# Fitting a helical minibinder to an arginine-rich site on a thermonuclease family protein

An arginine projected from a strand of the target, a thermonuclease family protein, at the spot where the first and third helices of a 77-residue minibinder came to rest. Around it lay more arginines, a histidine and a tyrosine, making a surface that was part charged and part aromatic.

Target sequence: MFLWDGSPSAATPDDPDAFSCSAPYIHDGDNIRCKEIGRGRLYGIDAPEMPGACRPGRRCTPGDPIASRDHLRSLVASGNVRCRRIETDRYERAILQCWANGIDLACAQVKAGHAVERYGNLRCS

Starting binder sequence: NEIFEMFDIVDQAEDAAKAGNYQQLDQYLQQLREKLGPLEFQGGENFDYSEPSPEADRQARRDLREANRAIMRRQRQ

In silico complex, binder last:
């Protein structure tokens, strides 16, 4: 069961529940791996699927998946990645709000055209 | 290192599941069972991935979640 009782737009990287995301690794444009929690999904966005990962008949986010991945990689390469875990049920991947040097990663992906909003409720400046 | 390799397998397994390539997903789960050992990870062992279905989609998500957890446990050791 997914329970979400906080808005990502209200949080900052200095939130007391935020953690440093050590050794960040990016496989695609809407996921991040941190040493502290393993694989996590960026809240509120959908990026294009990696080549071969969009089966026929499935609605997949349009766009260039390599460009989307590479943009997210460039954001985390600047360092100082901090994430806040948004609550999720025990059977789903962790859902995260993350910042690199204060830049909200989900917002940056949408602004650059590398992801679309999933819920239409991101508050990006 | 071995932890990085196992997480890479999980990433590839997820791509296979998204593609509907459940035979390939099952092969990745087998690789994870071999690397982690049968006491640490049992994902996919008792499920028939030969045909796509909503049930296979749900099971794939569970198996991948459990793989992530098993790898995290190994990392802490």
């Amino acid at each position: 069961m997914f329970l979400w009782d906080g808005s990502p737009s209200a949080a900052t990287p200095d939130d007391p529940d935020a953690f440093s995301c050590s050794a960040p690794y990016i496989h695609d444009g809407d996921n991040i791996r941190c040493k502290e929690i393993g694989r996590g999904r960026l809240y509120g966005i959908d990026a294009p699927e990696m080549p071969g990962a969009c089966r026929p008949g499935r609605r997949c986010t349009p766009g260039d998946p390599i460009a989307s991945r590479d943009h997210l990689r460039s954001l985390v390469a600047s360092g100082n990645v901090r994430c806040r875990r948004i609550e999720t049920d025990r059977y789903e991947r962790a859902i995260l709000q993350c910042w690199a040097n204060g830049i909200d990663l989900a917002c940056a992906q949408v602004k650059a055209g590398h992801a679309v909003e999933r819920y239409g409720n991101l508050r990006c400046s | 290192n071995e932890i990085f390799e196992m997480f890479d397998i999980v990433d590839q397994a997820e791509d296979a599941a998204k593609a509907g390539n459940y035979q390939q997903l099952d092969q990745y789960l087998q690789q994870l069972r071999e690397k982690l050992g049968p006491l640490e990870f049992q994902g996919g062992e008792n499920f028939d991935y030969s045909e796509p279905s909503p049930e296979a989609d749900r099971q794939a998500r569970r198996d991948l979640r459990e793989a992530n957890r098993a790898i995290m446990r190994r990392q802490r050791q």

All structures and binding effects described here came from computational prediction, and none was measured in a laboratory.

That arginine was target R39. In the starting model, binder helix 1 offered D11 to target R33 and R39, and E14 to target R39 and R93. On one side of these acids, binder F4 lay against target Y25, and on the other, binder D15, K18 and A19 gathered around target A53. Helix 3 ran alongside, reaching target K35 near its end.

Each variant was built on the best design so far, called the current lead, and compared with it. Below, target residues are labelled as such, and all others belong to the binder.

## The middle of helix 1

The D15F/A19Y variant was predicted to bind the target far less tightly than the current lead, which was the starting design. D15 had made a hydrogen bond to target H27, and both D15 and A19 had rested against target A53. With aromatic rings in both places, the model found no reliable placement for the binder. The rings may have been too bulky for such a close approach to the loop, although the effects of the two mutations could not be separated.

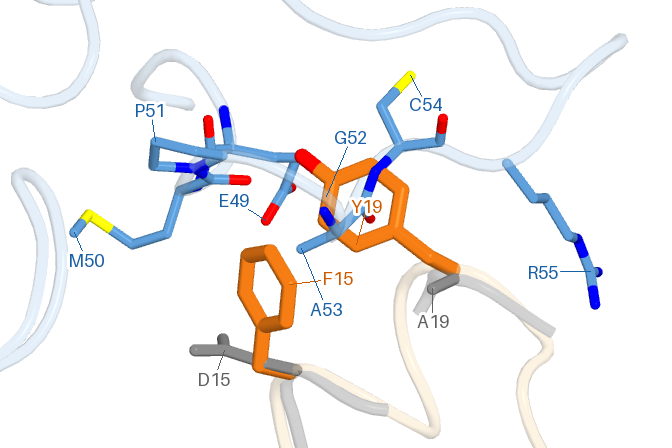
D15F/A19Y is laid onto the earlier pose beside target residues E49 to R55, with old side chains in gray, new ones in orange and target residues in blue. Each close-up shows one of several predicted models, with close polar atoms joined by dashes; a bond that most other predictions lack is treated as absent in the text.

Q12M/E14L seemed to diminish predicted affinity sharply. Q12 had no consistent partner on the target, whereas E14 had formed salt bridges with target R39 and R93, despite lying near the like charge of target D28. The variant's pose was uncertain. Leucine cannot pair with an arginine's charge, so the missing carboxylate was the more plausible cause.

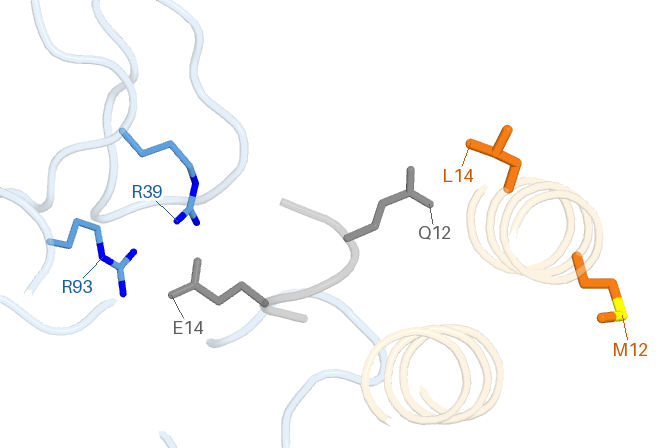
Q12M/E14L is superimposed on the earlier pose, with target R39 and R93.

Under V10L/D15Y, modelled binding to the target was far worse. V10 had leaned on target R39, and leucine added bulk there, while tyrosine replaced the short acid that bonded to target H27. No dependable arrangement of the complex emerged. The result again suggested that position 15 had little room for a ring, though V10L could also have contributed.

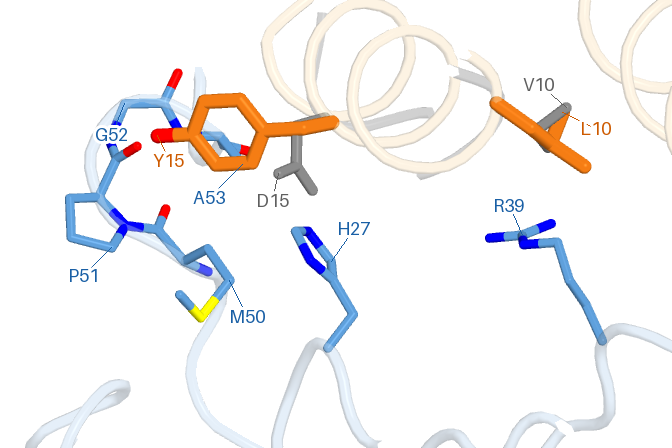
V10L/D15Y is overlaid on the earlier pose near target H27, R39 and M50 to A53.

## The rim of the interface

Y22V/R69Q was predicted to be roughly neutral for binding, relative to the current lead. Valine gave up the hydrogen bond from Y22, on helix 2, to target R55, and position 69 had no lasting contact before or after. Elsewhere, D8 gained a hydrogen bond to target Y25 and N68 gained one to target R33, while some packing along helix 1 disappeared. Either the tyrosine's bond mattered little or the gains offset the losses. The variant was not kept.

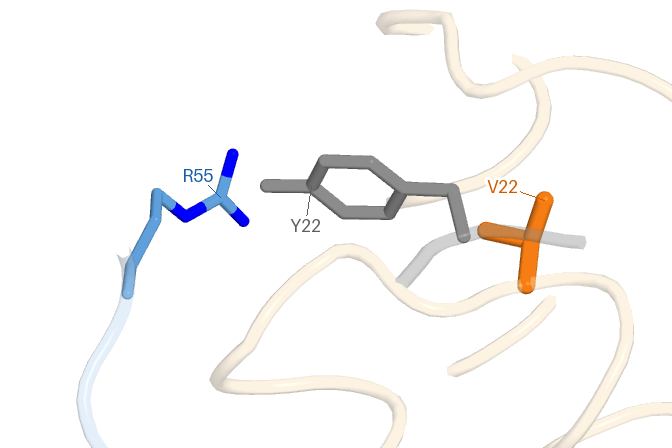
Y22V is shown with target R55.

The complex between the target and the D15E/Q75N variant was computed to be about as tight as that of the current lead. The binder shifted, and the longer E15 formed a salt bridge with target R93 in place of the old contacts with target H27 and A53. N75 only grazed target K35, whose backbone Q75 had hydrogen-bonded. D11 also picked up target R93, while K18 lost its salt bridge to target E49. This looked like an even trade, and the starting design remained the lead.

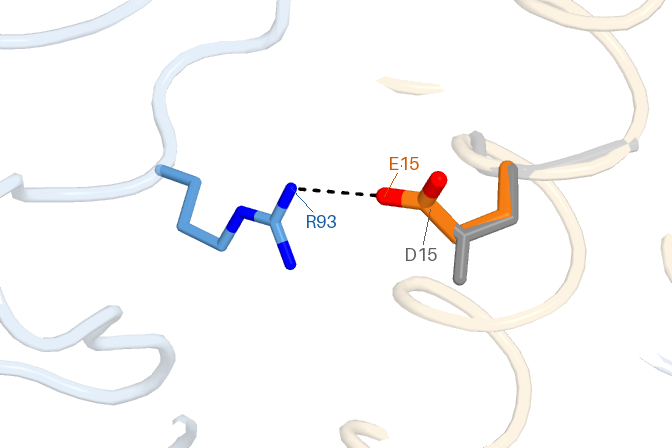
D15E is shown with target R93, with the old binder laid onto the new pose.

## The target's arginines and the neighbouring loop

D11N/E14M appeared to weaken predicted affinity greatly. These two acids had supplied the salt bridges to target R33, R39 and R93, and D11 had also touched target H27. Asparagine keeps roughly the shape of aspartate without its charge, and methionine is nonpolar. The model could not settle on a pose, plausibly because helix 1 no longer complemented the positive patch.

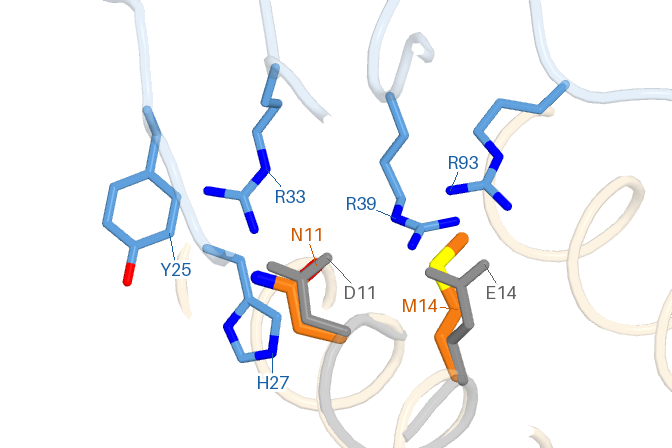
D11N/E14M is placed on the earlier pose among target Y25, H27, R33, R39 and R93.

Under F7L/D15N, computed binding was worse. F7 had lain across target R33, G38 and R39, and the smaller leucine kept the arginines but lost the glycine. As the binder moved, N15 hydrogen-bonded to target R93 instead of target H27, and K18 came away from target E49 and A53. A new salt bridge from D8 to target R33 apparently did not compensate. Flat rings pack well against arginine, so losing one may have hurt, as may losing the charge at position 15.

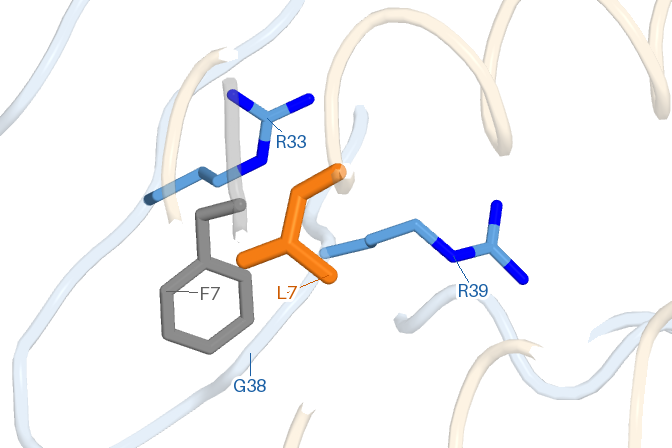
F7L is shown against target R33, G38 and R39.

D15Q/A19W was expected to be detrimental to binding, relative to the current lead. It lengthened and neutralized the partner of target H27 and put the largest side chain where alanine had met target A53. The pose was too uncertain to yield new contacts. Crowding against the loop was a reasonable guess, as it had been with tyrosine at position 19.

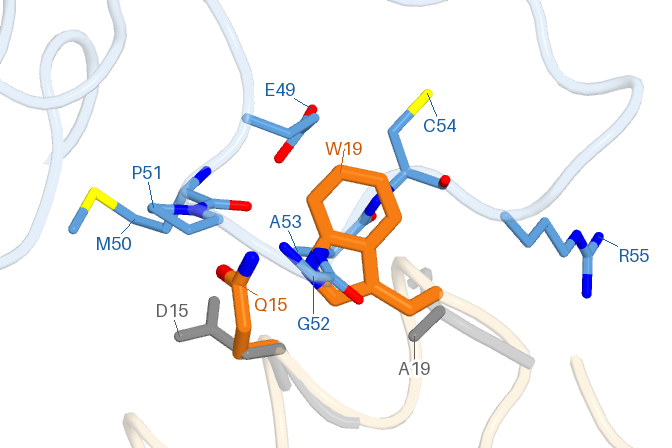
D15Q/A19W is laid onto the earlier pose along target residues E49 to R55.

The E14R/R69F variant was predicted to hold the target much less tightly than the current lead, and it had no well-defined binding mode. R69 had lacked a regular partner, but E14R put a positive charge where an acid had paired with target R39 and R93. Repulsion was a likely contributor. Leucine, methionine and arginine at position 14 had now all accompanied large losses, which pointed to a need for the acid, although each came with a second mutation.

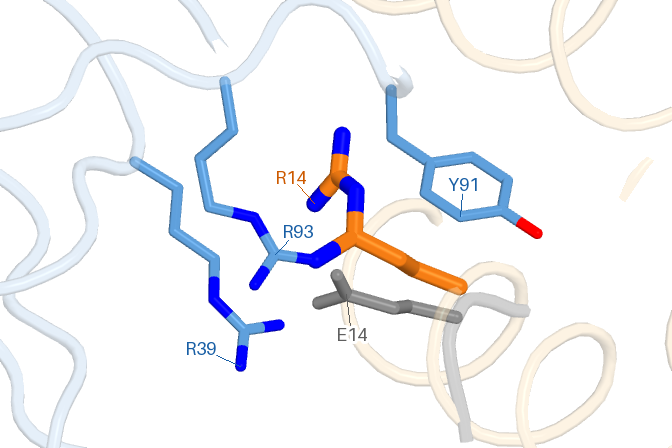
E14R is shown with target R39, Y91 and R93.

D11E/N68M seemed to cut modelled affinity severely. D11 had fitted among target H27, R33 and R39, while N68 had packed against target G38 and R39 and hydrogen-bonded to the latter's backbone. The variant could not be placed with confidence. Glutamate preserved the charge, so its extra length may have misplaced the carboxylate, or methionine may have been a poor substitute for the polar N68. The starting design was still the lead.

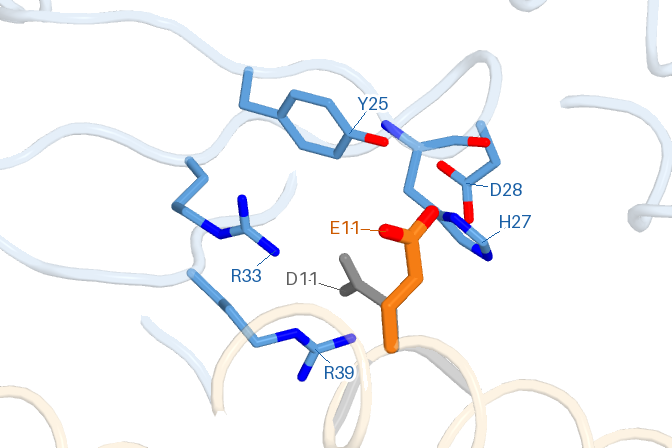
D11E is superimposed on the earlier pose near target Y25, H27, D28, R33 and R39.

## Position 8 and the end of helix 3

Under D8E/Q75W, predicted binding to the target was far better. Q75 had offered a hydrogen bond to the backbone of target K35, whereas tryptophan spread across target A23, C34 and K35. D8 had only brushed target R33, and E8 now made a backbone hydrogen bond with target Y25.

The binder also shifted. F4 reached target A23, F7 reached target Y25 and N68 bonded to target R33, while D11 lost its salt bridge to target R39. Covering a largely nonpolar patch with a broad indole ring was an attractive explanation, but neither mutation was tested alone. Both were carried forward in the new lead.

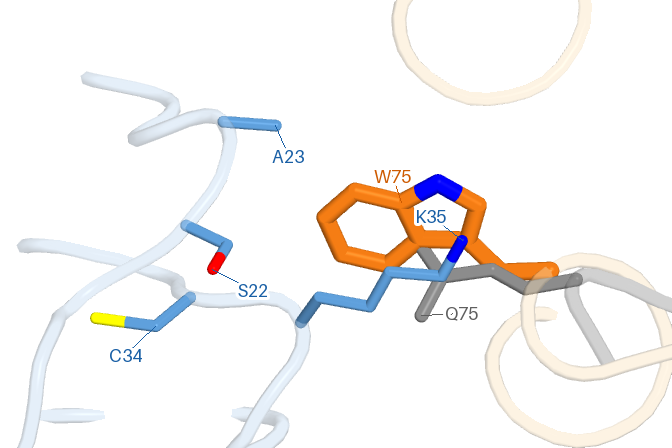
Q75W is shown with target S22, A23, C34 and K35, with the old binder laid onto the new pose.

E8S/R76Q was predicted to be beneficial for binding, relative to this new lead. Serine retained the backbone hydrogen bond with target Y25, suggesting that the contact did not require glutamate. R76 had bonded to the backbone of target K35 and E36, and glutamine kept only the bond to target K35. These contacts did not explain the gain. The variant became the current lead, carrying S8, W75 and Q76.

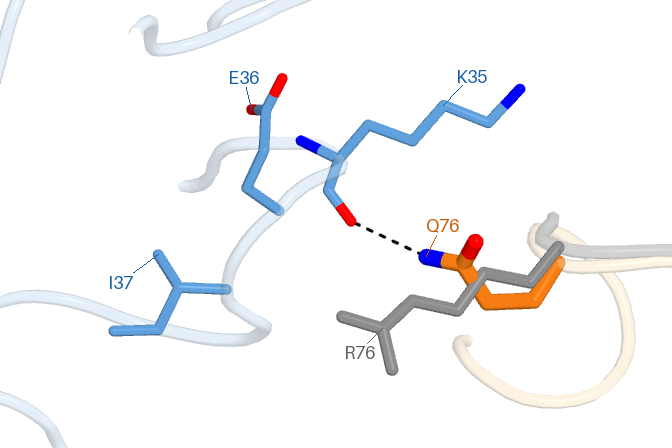
R76Q is shown beside target K35, E36 and I37.

## Target R33 and its flanks

The complex with the D11N/R69T variant was computed to be far weaker than that of the current lead. N11 still lay against target H27, but the salt bridge to target R33 became a hydrogen bond from a neutral side chain. In this lead R69 had a salt bridge with target E92, which threonine could not maintain. Losing either ion pair could account for the drop. The earlier tolerance of R69Q was little guide, because R69 had no steady partner then.

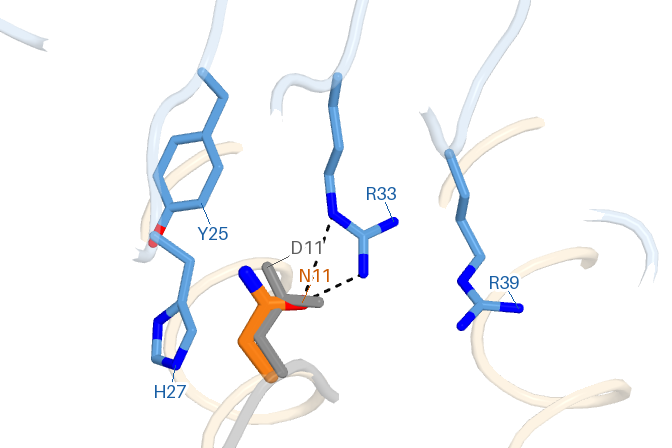
D11N is shown among target Y25, H27, R33 and R39.

A17L/N68D seemed to leave predicted affinity about intact. A17 had been at the edge of contact with target R55, and leucine found no stable partner. D68 turned the hydrogen bond with target R33 into a salt bridge, while D15 gained packing with target M50 and A19 lost it with target A53. Because D11 already paired with that arginine, another acid may have added little. The lead was unchanged.

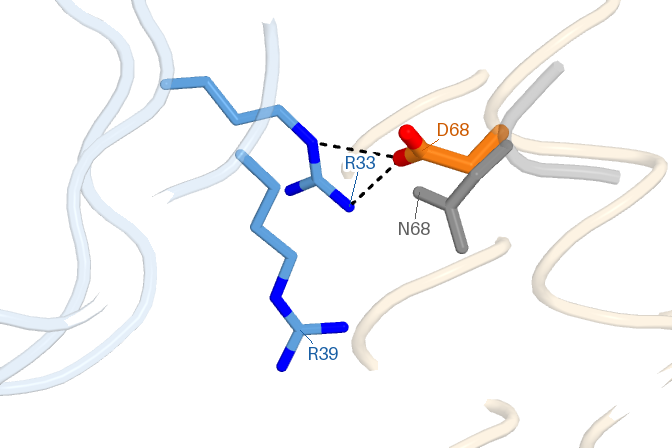
N68D is shown with target R33 and R39.

Under D11A/N68A, modelled binding was much worse. D11 and N68 had converged on target R33 from different helices, and alanine removed both polar groups. The prediction gave no trustworthy pose. Every replacement of D11, whether neutral, shorter or longer, had come with a large loss, suggesting that both charge and reach mattered, though none was made in isolation.

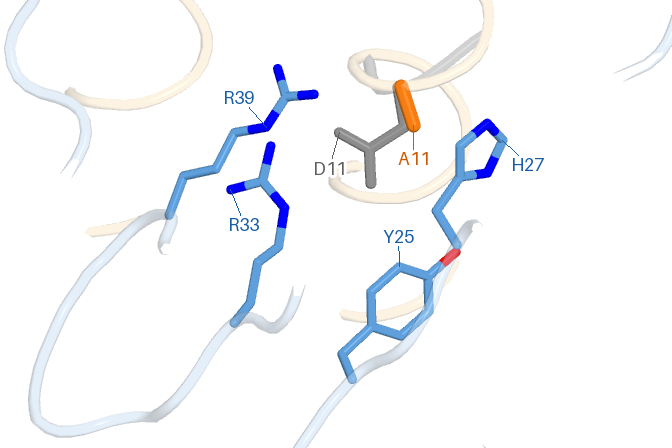
D11A is overlaid on the earlier pose with target Y25, H27, R33 and R39.

F4G/A19V was expected to be strongly detrimental to binding, relative to the current lead. F4 had nestled against target A23 and Y25, whereas glycine scarcely reached the tyrosine. V19 kept the contact with target A53 and added one with target R55. The missing ring was the likelier cause, perhaps compounded by glycine's tendency to loosen a helix. However, every larger residue tried at position 19 had also appeared in a variant predicted to be weaker. Neither mutation was kept.

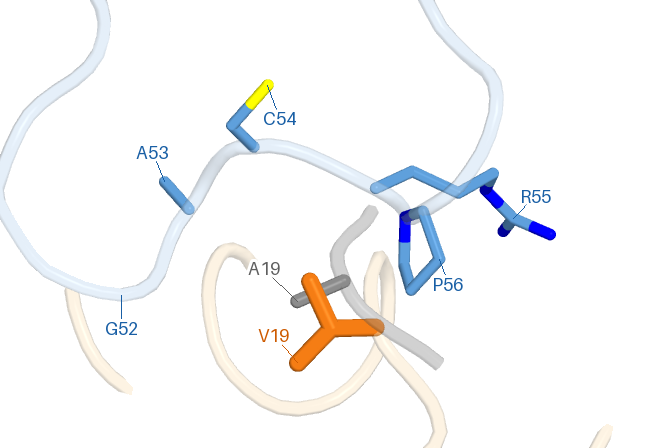
A19V is shown beside target residues G52 to P56.

## The whole interface

The best design overall carried D8S/Q75W/R76Q relative to the start. It was predicted to bind far better than the starting design, and its interface was modelled with confidence.

Final binder sequence: NEIFEMFSIVDQAEDAAKAGNYQQLDQYLQQLREKLGPLEFQGGENFDYSEPSPEADRQARRDLREANRAIMRRWQQ

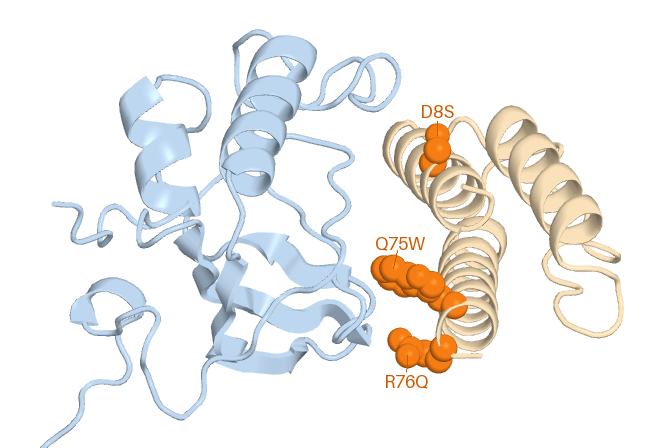
The final complex is shown with the target in pale blue, the binder in pale orange and the side chains changed by D8S/Q75W/R76Q as orange spheres.

## What this target wanted from a binder

The predictions favored an acidic centre on helix 1, with aspartate at position 11 against target H27 and R33, and glutamate at position 14 against target R39. Beside it they favored aromatic packing, with F4 on target A23 and Y25, F7 on target Y25 and R33, and W75 on target A23, C34 and K35. Serine at position 8 and glutamine at position 76 were preferred together over glutamate and arginine. Position 68 accepted asparagine or aspartate facing target R33, while K18 and R69 paired with target E49 and E92, respectively.

Near target A53, the predictions favored keeping alanine at position 19 and an acid at position 15. They disfavored bulky rings at those positions, any tested replacement of D11 or E14, and removal of the rings at positions 4 and 7. Since mutations always came in pairs, these preferences were inferences, best supported where different substitutions at one position pointed the same way.